The target is a PepSY domain-containing protein from Alphaproteobacteria.

Target sequence: MTGSTYATGKPLPPRDQWVPRVFHRLSDAGAPMFYVIDLPADDDVSVHAELNPGTLKIEDALTGEVLWSLQ

Starting antibody Fv, with the heavy chain (HC) and light chain (LC) each numbered sequentially: VH: QVQLVQSGAEVKKPGSSVKVSCKASGYDFTDSSYSWVRQAPGQGLEYLGIILPLLGLTNYNEKFKGRVTITADKSTSTAYMELSSLRSEDTAVYYCARADLRSRGWPFDIDVWGQGTMVTVSS VL: DVVMTQSPLSLPVTLGQPASISCRSSQSLLLFNGETYLYWFQQRPGQSPRRLIYKVSNRDSGVPDRFSGSGSGTDFTLKISRVEAEDVGVYYCMQSSQLPITFGQGTKLEIK

Modelled complex:
Amino acid sequence: MTGSTYATGKPLPPRDQWVPRVFHRLSDAGAPMFYVIDLPADDDVSVHAELNPGTLKIEDALTGEVLWSLQ
Amino acid sequence: QVQLVQSGAEVKKPGSSVKVSCKASGYDFTDSSYSWVRQAPGQGLEYLGIILPLLGLTNYNEKFKGRVTITADKSTSTAYMELSSLRSEDTAVYYCARADLRSRGWPFDIDVWGQGTMVTVSS
Amino acid sequence: DVVMTQSPLSLPVTLGQPASISCRSSQSLLLFNGETYLYWFQQRPGQSPRRLIYKVSNRDSGVPDRFSGSGSGTDFTLKISRVEAEDVGVYYCMQSSQLPITFGQGTKLEIK
Repeated sequence: MTGSTYATGKPLPPRDQWVPRVFHRLSDAGAPMFYVIDLPADDDVSVHAELNPGTLKIEDALTGEVLWSLQ
Repeated sequence: QVQLVQSGAEVKKPGSSVKVSCKASGYDFTDSSYSWVRQAPGQGLEYLGIILPLLGLTNYNEKFKGRVTITADKSTSTAYMELSSLRSEDTAVYYCARADLRSRGWPFDIDVWGQGTMVTVSS
Repeated sequence: DVVMTQSPLSLPVTLGQPASISCRSSQSLLLFNGETYLYWFQQRPGQSPRRLIYKVSNRDSGVPDRFSGSGSGTDFTLKISRVEAEDVGVYYCMQSSQLPITFGQGTKLEIK
């Protein structure tokens, strides 16, 4: 996510091609909440869901497309 | 041209509510987020909250303890901020502000400000 | 809430001399994506704020190159290399790495 390359060694896109992704989860109190991370457009969002247990849904903030959701 | 045009000045009594409008023009309304920030006379800037109209998502500054409600009307390209249970310390200029999601992507940026709406709360 | 502390709060400067404004956050503004969402705004008397610098060091279009931003983590600086009469106003830092968005107290720049 940081620097000029993915962990695989592939170059990251220029930062002006990064897009906001909206992550939905529940708070510790069980209320719906969201946060936003600016990520490369070709990033595999399922990896982020695995690294952040409790993620319910990930959307593209520009289009509203659901990119990943918990089964 | 990208513009945010706010409703006119308001004079309110303590305990009442005010609703300020912010009309966007020059771009697709849902390509941006909209934040509300206030400035009491001679004071600094204070964040109230944000709306992402495409997704219908809001986030509020907890400091206002549920007194602030932010909404959007996509059909009129207008964001609204309502502040209830007004007190004299709510006297301020209220700004709407946007972040262009298409160009820089971060919804919690501010790249354009409205002209401000003076709200005076006095008995 | 992230507290943003500016120094100085009042900055009288001789025309043509440099100026420097410090902004310190109560916690790091660096996110795991490598970005730091730290901004500088200028508010001229009687006007709405105007963005000068986004993401620590990027100058907005139309902002003179005498303005520069720097810093990392918790310590950030806005510099004006040669102050001009039009630079009079109040300067605010803002962070949006953490919600709620928070601003510094403002630094009033005056020509002495």

All structures and binding outcomes here come from prediction, not from measurement.

## Variant 1: HC 57 and 105

For binding to the target, HC leucine 57 to methionine together with HC glycine 105 to serine is predicted to be detrimental. The positions lie in CDR-H2 and CDR-H3. Neither this variant nor the starting design docks reliably, so contacts cannot explain the result. The starting design remains the template, the best design so far.

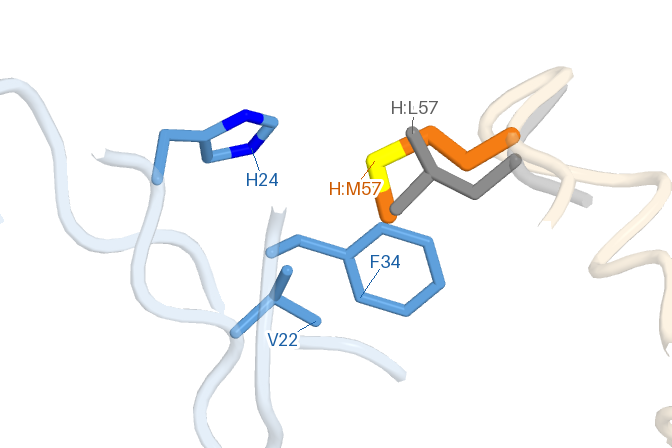
HC leucine 57 to methionine, with the old side chain in gray, the new one in orange, and target Val22, His24 and Phe34 in blue. Only one of the repeated predictions is pictured each time, with dashes for its possible hydrogen bonds; a bond that most other predictions lack is treated as absent in the text.

## Variant 2: HC 58 and LC 35

With HC threonine 58 to phenylalanine and LC glutamate 35 to glutamine installed, the Fv is expected to be an inferior binder. One adds an aromatic ring to CDR-H2 and the other removes a charge from CDR-L1. The binding mode is still uncertain, and neither substitution is kept.

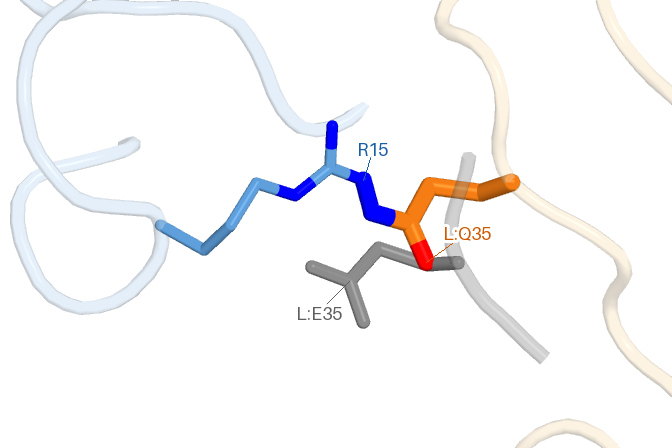
LC glutamate 35 to glutamine, shown with target Arg15.

## Variant 3: LC 33

Per the model, LC asparagine 33 to isoleucine probably lowers affinity for the target. The polar amide may matter at this CDR-L1 position, although there is no dependable pose to confirm it. The template keeps LC Asn33.

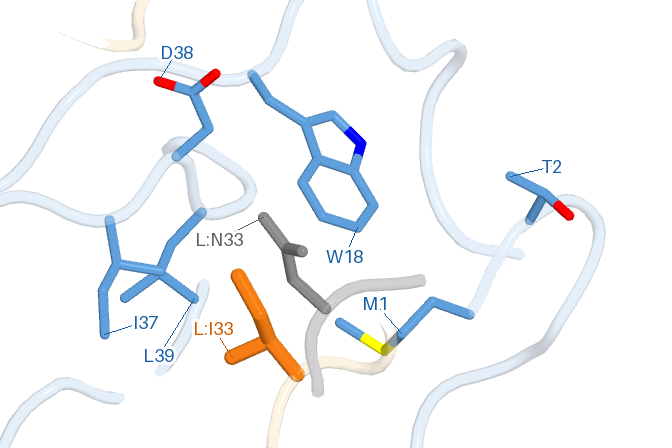
LC asparagine 33 to isoleucine, with target Trp18, Ile37, Asp38 and Leu39.

## Variant 4: LC 35

Following LC glutamate 35 to aspartate, the Fv is predicted to bind about as strongly as before. The CDR-L1 side chain keeps its charge and loses one methylene group. The placement on the target remains unresolved, and the template is unchanged.

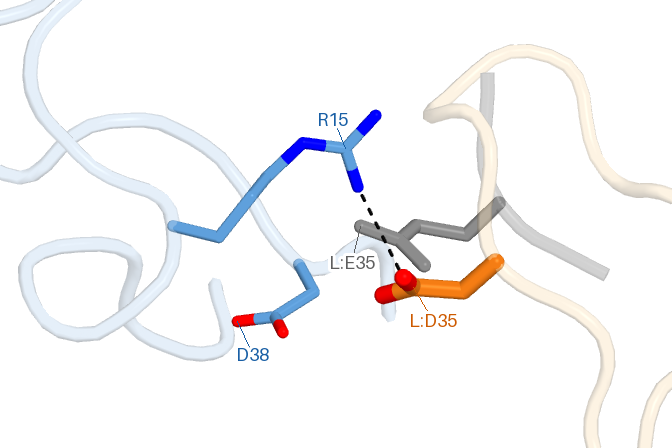
LC glutamate 35 to aspartate, with target Arg15 and Asp38.

## Variant 5: LC 37

For binding to the target, LC tyrosine 37 to asparagine is computed to be beneficial. The Fv now adopts a defined pose, yet LC Asn37 in CDR-L1 makes no consistent contact with the target. Removing the bulky ring may let neighbouring residues settle against the surface. This variant becomes the template.

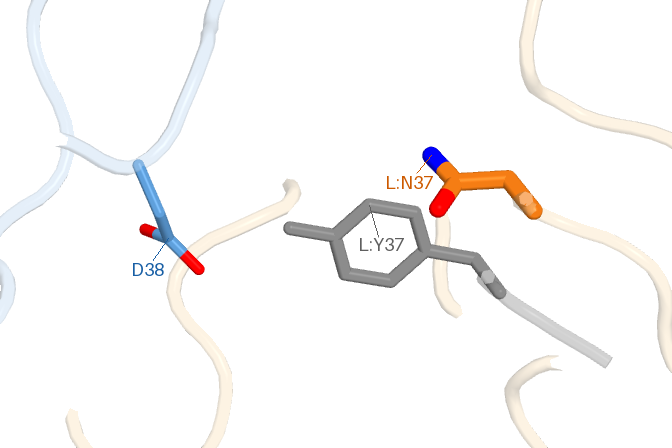
LC tyrosine 37 to asparagine, shown with target Asp38.

## Variant 6: HC 57

With HC leucine 57 to threonine installed, the Fv is modelled as a poorer binder. In the template, HC Leu57 rests against target His24 and Phe34, whereas the variant has no reliable pose. Threonine is shorter and more polar, and probably covers these rings less well. Leucine stays.

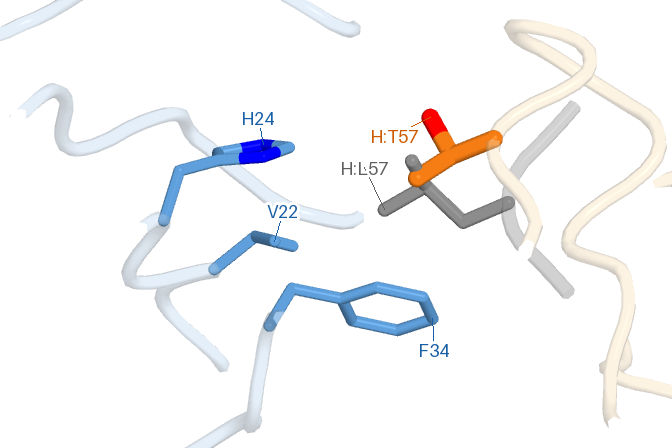
HC leucine 57 to threonine, with target Val22, His24 and Phe34.

## Variant 7: HC 107

Per the model, HC proline 107 to asparagine probably boosts affinity. Both residues lie against target Val36, so the contact changes are elsewhere. HC Phe108 now meets target Val36, LC Phe32 meets target Tyr35, and LC Leu99 meets target Phe34, while LC Lys55 loses its salt bridge to target Asp38. Releasing the proline's backbone constraint may let CDR-H3 and the adjacent loops fit better. The substitution is carried forward.

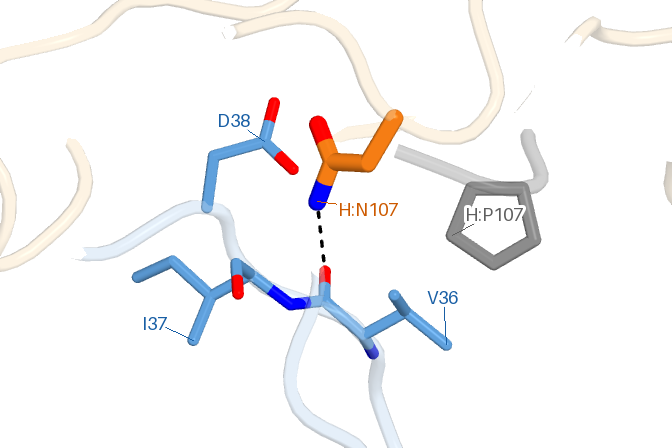
HC proline 107 to asparagine, with the old binder laid onto the new pose and target Val36, Ile37 and Asp38 drawn.

## Variant 8: HC 57

Following HC leucine 57 to tyrosine, the Fv is predicted to bind much more weakly. Tyrosine retains the contacts with target His24 and Phe34, reaches target Val22 and Glu59, and hydrogen bonds to that glutamate. However, HC Leu55, HC Asn107 and LC Leu99 lose their packing against target Val22, Val36 and Phe34, respectively. The larger ring seems to gain local contacts by displacing the wider interface, and it is not kept.

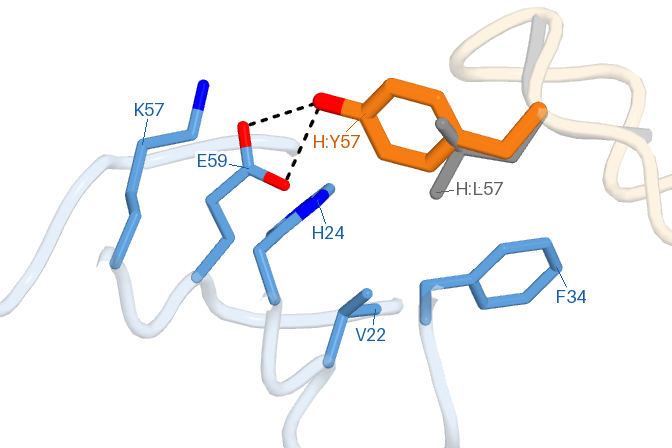
HC leucine 57 to tyrosine, with target Val22, His24, Phe34 and Glu59.

## Variant 9: HC 105 and LC 33

For binding, HC glycine 105 to leucine with LC asparagine 33 to glutamine is predicted to be highly detrimental. In the template, HC Gly105 only grazes target Arg15 and Asp38, while LC Asn33 sits against target Trp18 and Ile37 and hydrogen bonds to the backbone of target Asp38. The variant cannot be placed with confidence. Leucine may crowd the loop, or the longer amide may miss its backbone partner, but the two effects cannot be separated. The template stands.

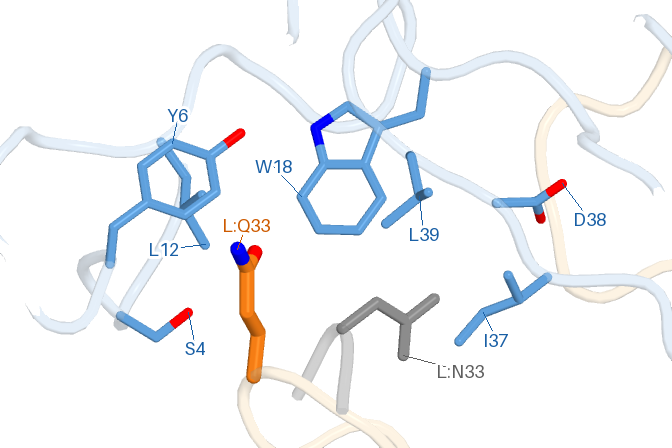
LC asparagine 33 to glutamine, with the variant laid onto the template's pose and target Trp18, Ile37 and Asp38 among the residues drawn.

## Variant 10: LC 35

With LC glutamate 35 to aspartate installed on the current template, the Fv is expected to be a superior binder. Aspartate gives up glutamate's packing against target Arg15 but keeps the salt bridge, and it remains near the like charge of target Asp38. LC Lys55 also comes close to target Arg15, another like-charge pairing. These contacts do not readily explain the gain. The same substitution is neutral in variant 4, so its value appears to depend on the surrounding sequence. It joins the template.

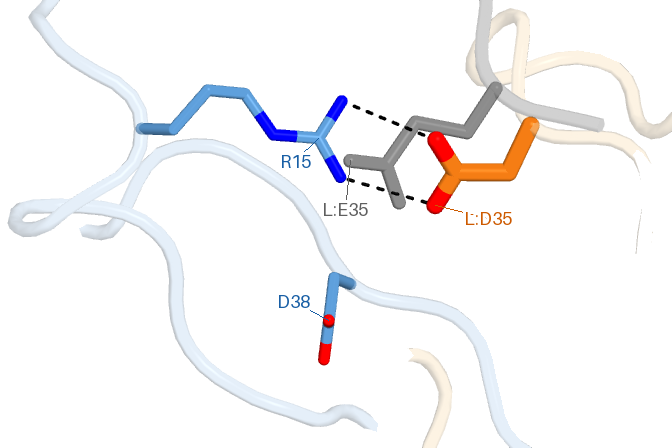
LC glutamate 35 to aspartate, shown with target Arg15 and Asp38.

## Variant 11: LC 55

Per the model, LC lysine 55 to isoleucine probably leaves affinity about the same. It removes a CDR-L2 positive charge near target Arg15, and isoleucine finds no lasting contact. HC Phe108 gains packing against target Phe34 and Tyr35, but HC Asn107 loses the hydrogen bond it makes to target Asp38 in this template. These changes may cancel out, and lysine is retained.

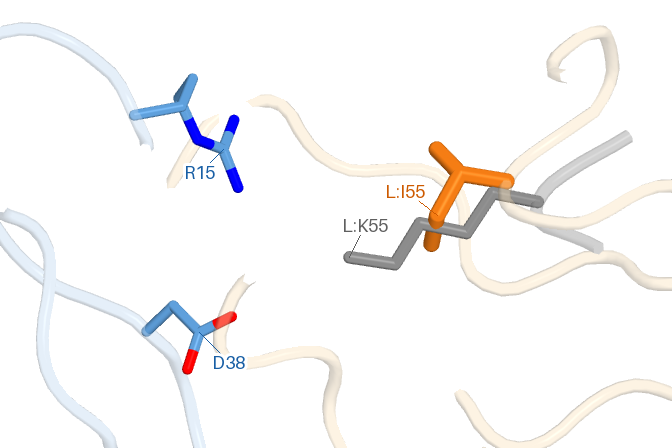
LC lysine 55 to isoleucine, with target Arg15 and Asp38.

## Variant 12: HC 107 and LC 33

Following HC asparagine 107 to phenylalanine and LC asparagine 33 to aspartate, predicted binding is far weaker. HC Phe107 keeps the contact with target Val36 and adds target Phe34, but lacks the hydrogen bond to target Asp38. LC Asp33 leaves target Ile37 and the Asp38 backbone, forming a salt bridge and a backbone hydrogen bond with target Arg15.

The HC contacts shift too. HC Leu52 moves from target Phe34 to Ala61, HC Leu57 replaces HC Leu55 on target Val22, and HC Arg102 leaves target Leu62. The new charge may draw CDR-L1 out of position, though neither substitution is tested alone. Both are dropped.

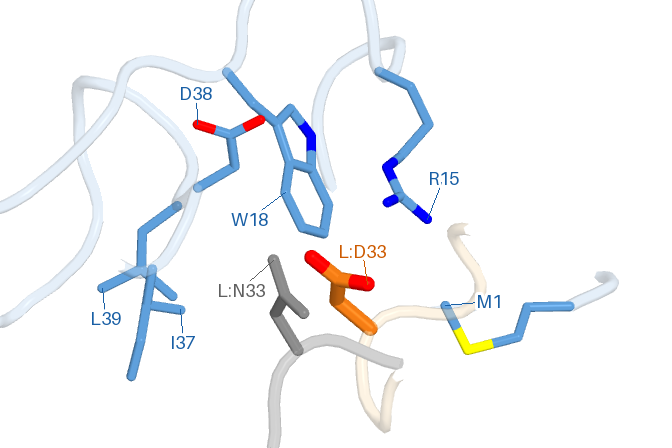
LC asparagine 33 to aspartate, with target Arg15, Trp18, Ile37 and Asp38.

## Variant 13: LC 31

For binding to the target, LC leucine 31 to phenylalanine is computed to be strongly detrimental. This CDR-L1 leucine only brushes target Ile37, whereas phenylalanine presses against target Tyr35 and Ile37. HC Phe108 gains contact with target Phe34, but target Asp38 loses its hydrogen bond with HC Asn107 and is no longer near LC Asp35. The ring may shift the loops around that target residue, although the contacts do not fully explain so large a loss. The template is unchanged.

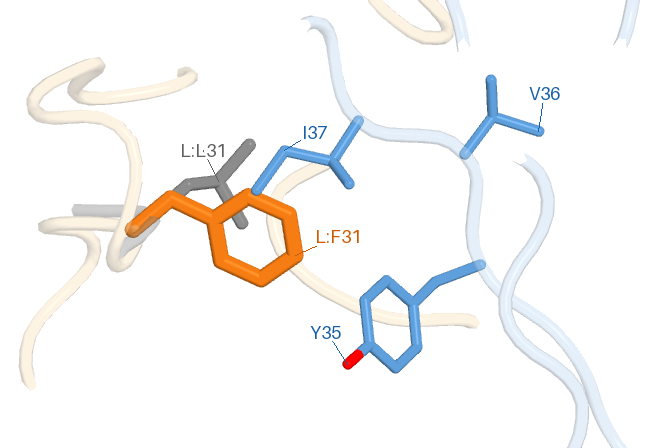
LC leucine 31 to phenylalanine, with target Tyr35, Val36 and Ile37.

## Variant 14: HC 108 and 110

With HC phenylalanine 108 to leucine and HC isoleucine 110 to leucine installed, the Fv is predicted to be a better binder. HC Phe108 touches target Val36 in the template, but neither HC Ile110 nor the two new leucines contact the target consistently.

Nearby, HC Gly105 gains a backbone hydrogen bond to target Arg15, HC Asn107 now bonds to target Asp38 through its backbone instead of its side chain, and LC Phe32 reaches target His48. The pair probably acts indirectly by reshaping CDR-H3, and both substitutions enter the template.

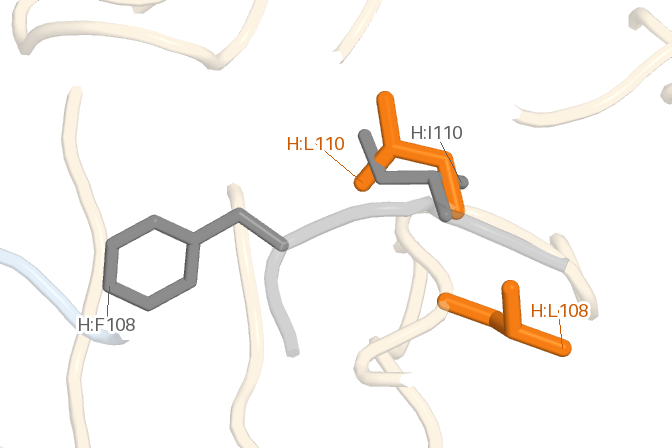
HC phenylalanine 108 to leucine and isoleucine 110 to leucine, with the old binder laid onto the new pose and no target residue close enough to draw.

## Variant 15: HC 54 and 107

Per the model, HC leucine 54 to asparagine with HC asparagine 107 to phenylalanine probably has little effect on affinity. In CDR-H2, HC Asn54 trades leucine's packing against target Leu62 and Thr63 for a hydrogen bond to the backbone of target Leu62. HC Phe107 preserves both the contact with target Val36 and the backbone hydrogen bond to target Asp38, which needs no particular side chain. Neither substitution is adopted.

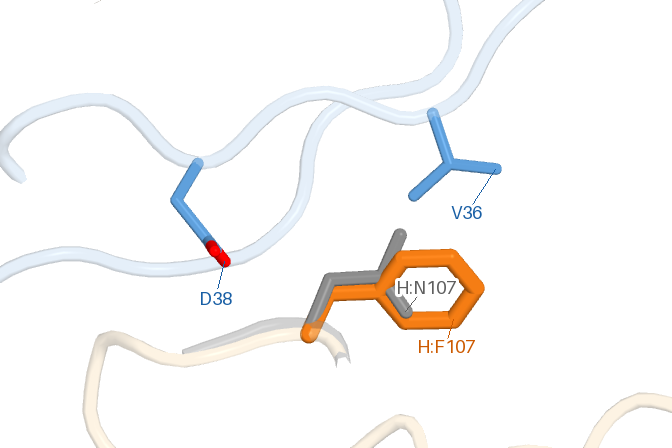
HC asparagine 107 to phenylalanine, with target Val36 and Asp38.

## What the predictions favor

The best design is variant 14, which is predicted to bind far better than the start and has a confidently modelled interface. It carries HC Asn107, Leu108 and Leu110, and LC Asp35 and Asn37.

Final sequence: VH: QVQLVQSGAEVKKPGSSVKVSCKASGYDFTDSSYSWVRQAPGQGLEYLGIILPLLGLTNYNEKFKGRVTITADKSTSTAYMELSSLRSEDTAVYYCARADLRSRGWNLDLDVWGQGTMVTVSS VL: DVVMTQSPLSLPVTLGQPASISCRSSQSLLLFNGDTNLYWFQQRPGQSPRRLIYKVSNRDSGVPDRFSGSGSGTDFTLKISRVEAEDVGVYYCMQSSQLPITFGQGTKLEIK

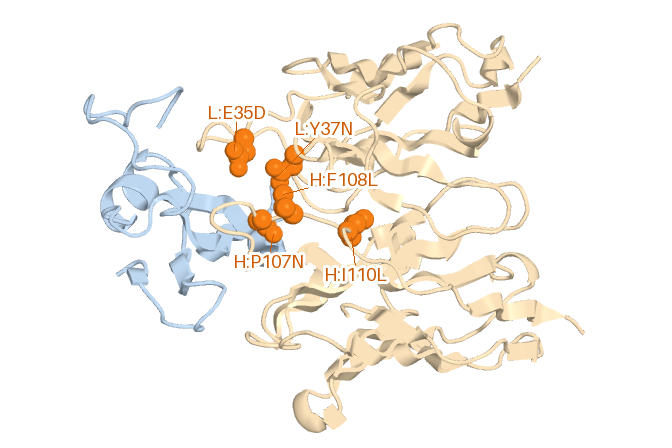
The final complex, with the target in pale blue, the binder in pale orange and the side chains that differ from the start as orange spheres.

The predictions favor medium-sized aliphatic side chains over the target's strands and the adjoining loop. HC Leu52, HC Leu57 and LC Leu99 surround target Phe34, HC Leu55 covers target Val22, and HC Leu54 and Arg102 meet target Leu62. The main aromatic contact is LC Phe32, which lies among target Phe23, Tyr35, Ile37, Leu39, His48 and Asn52.

Around target Arg15 and Asp38, they favor short polar side chains and backbone hydrogen bonds. LC Asn33 supplies a neutral amide to the backbone of target Asp38, and LC Asp35 pairs with target Arg15. The CDR-H3 backbone bonds to target Arg15 and Trp18 at HC Gly105, and to target Asp38 at HC 107, where asparagine is preferred to proline. LC Lys55 also bridges to target Asp38, though it appears replaceable in an earlier template. Positions without steady contact matter as well, with asparagine favored at LC 37 and the leucine pair at HC 108 and 110.

The predictions argue against replacing LC Asn33 or HC Leu57 and, on the weaker evidence of paired substitutions, HC Gly105. They particularly disfavor the larger rings tried at HC 57 and LC 31, which add local contacts while others are lost across the interface.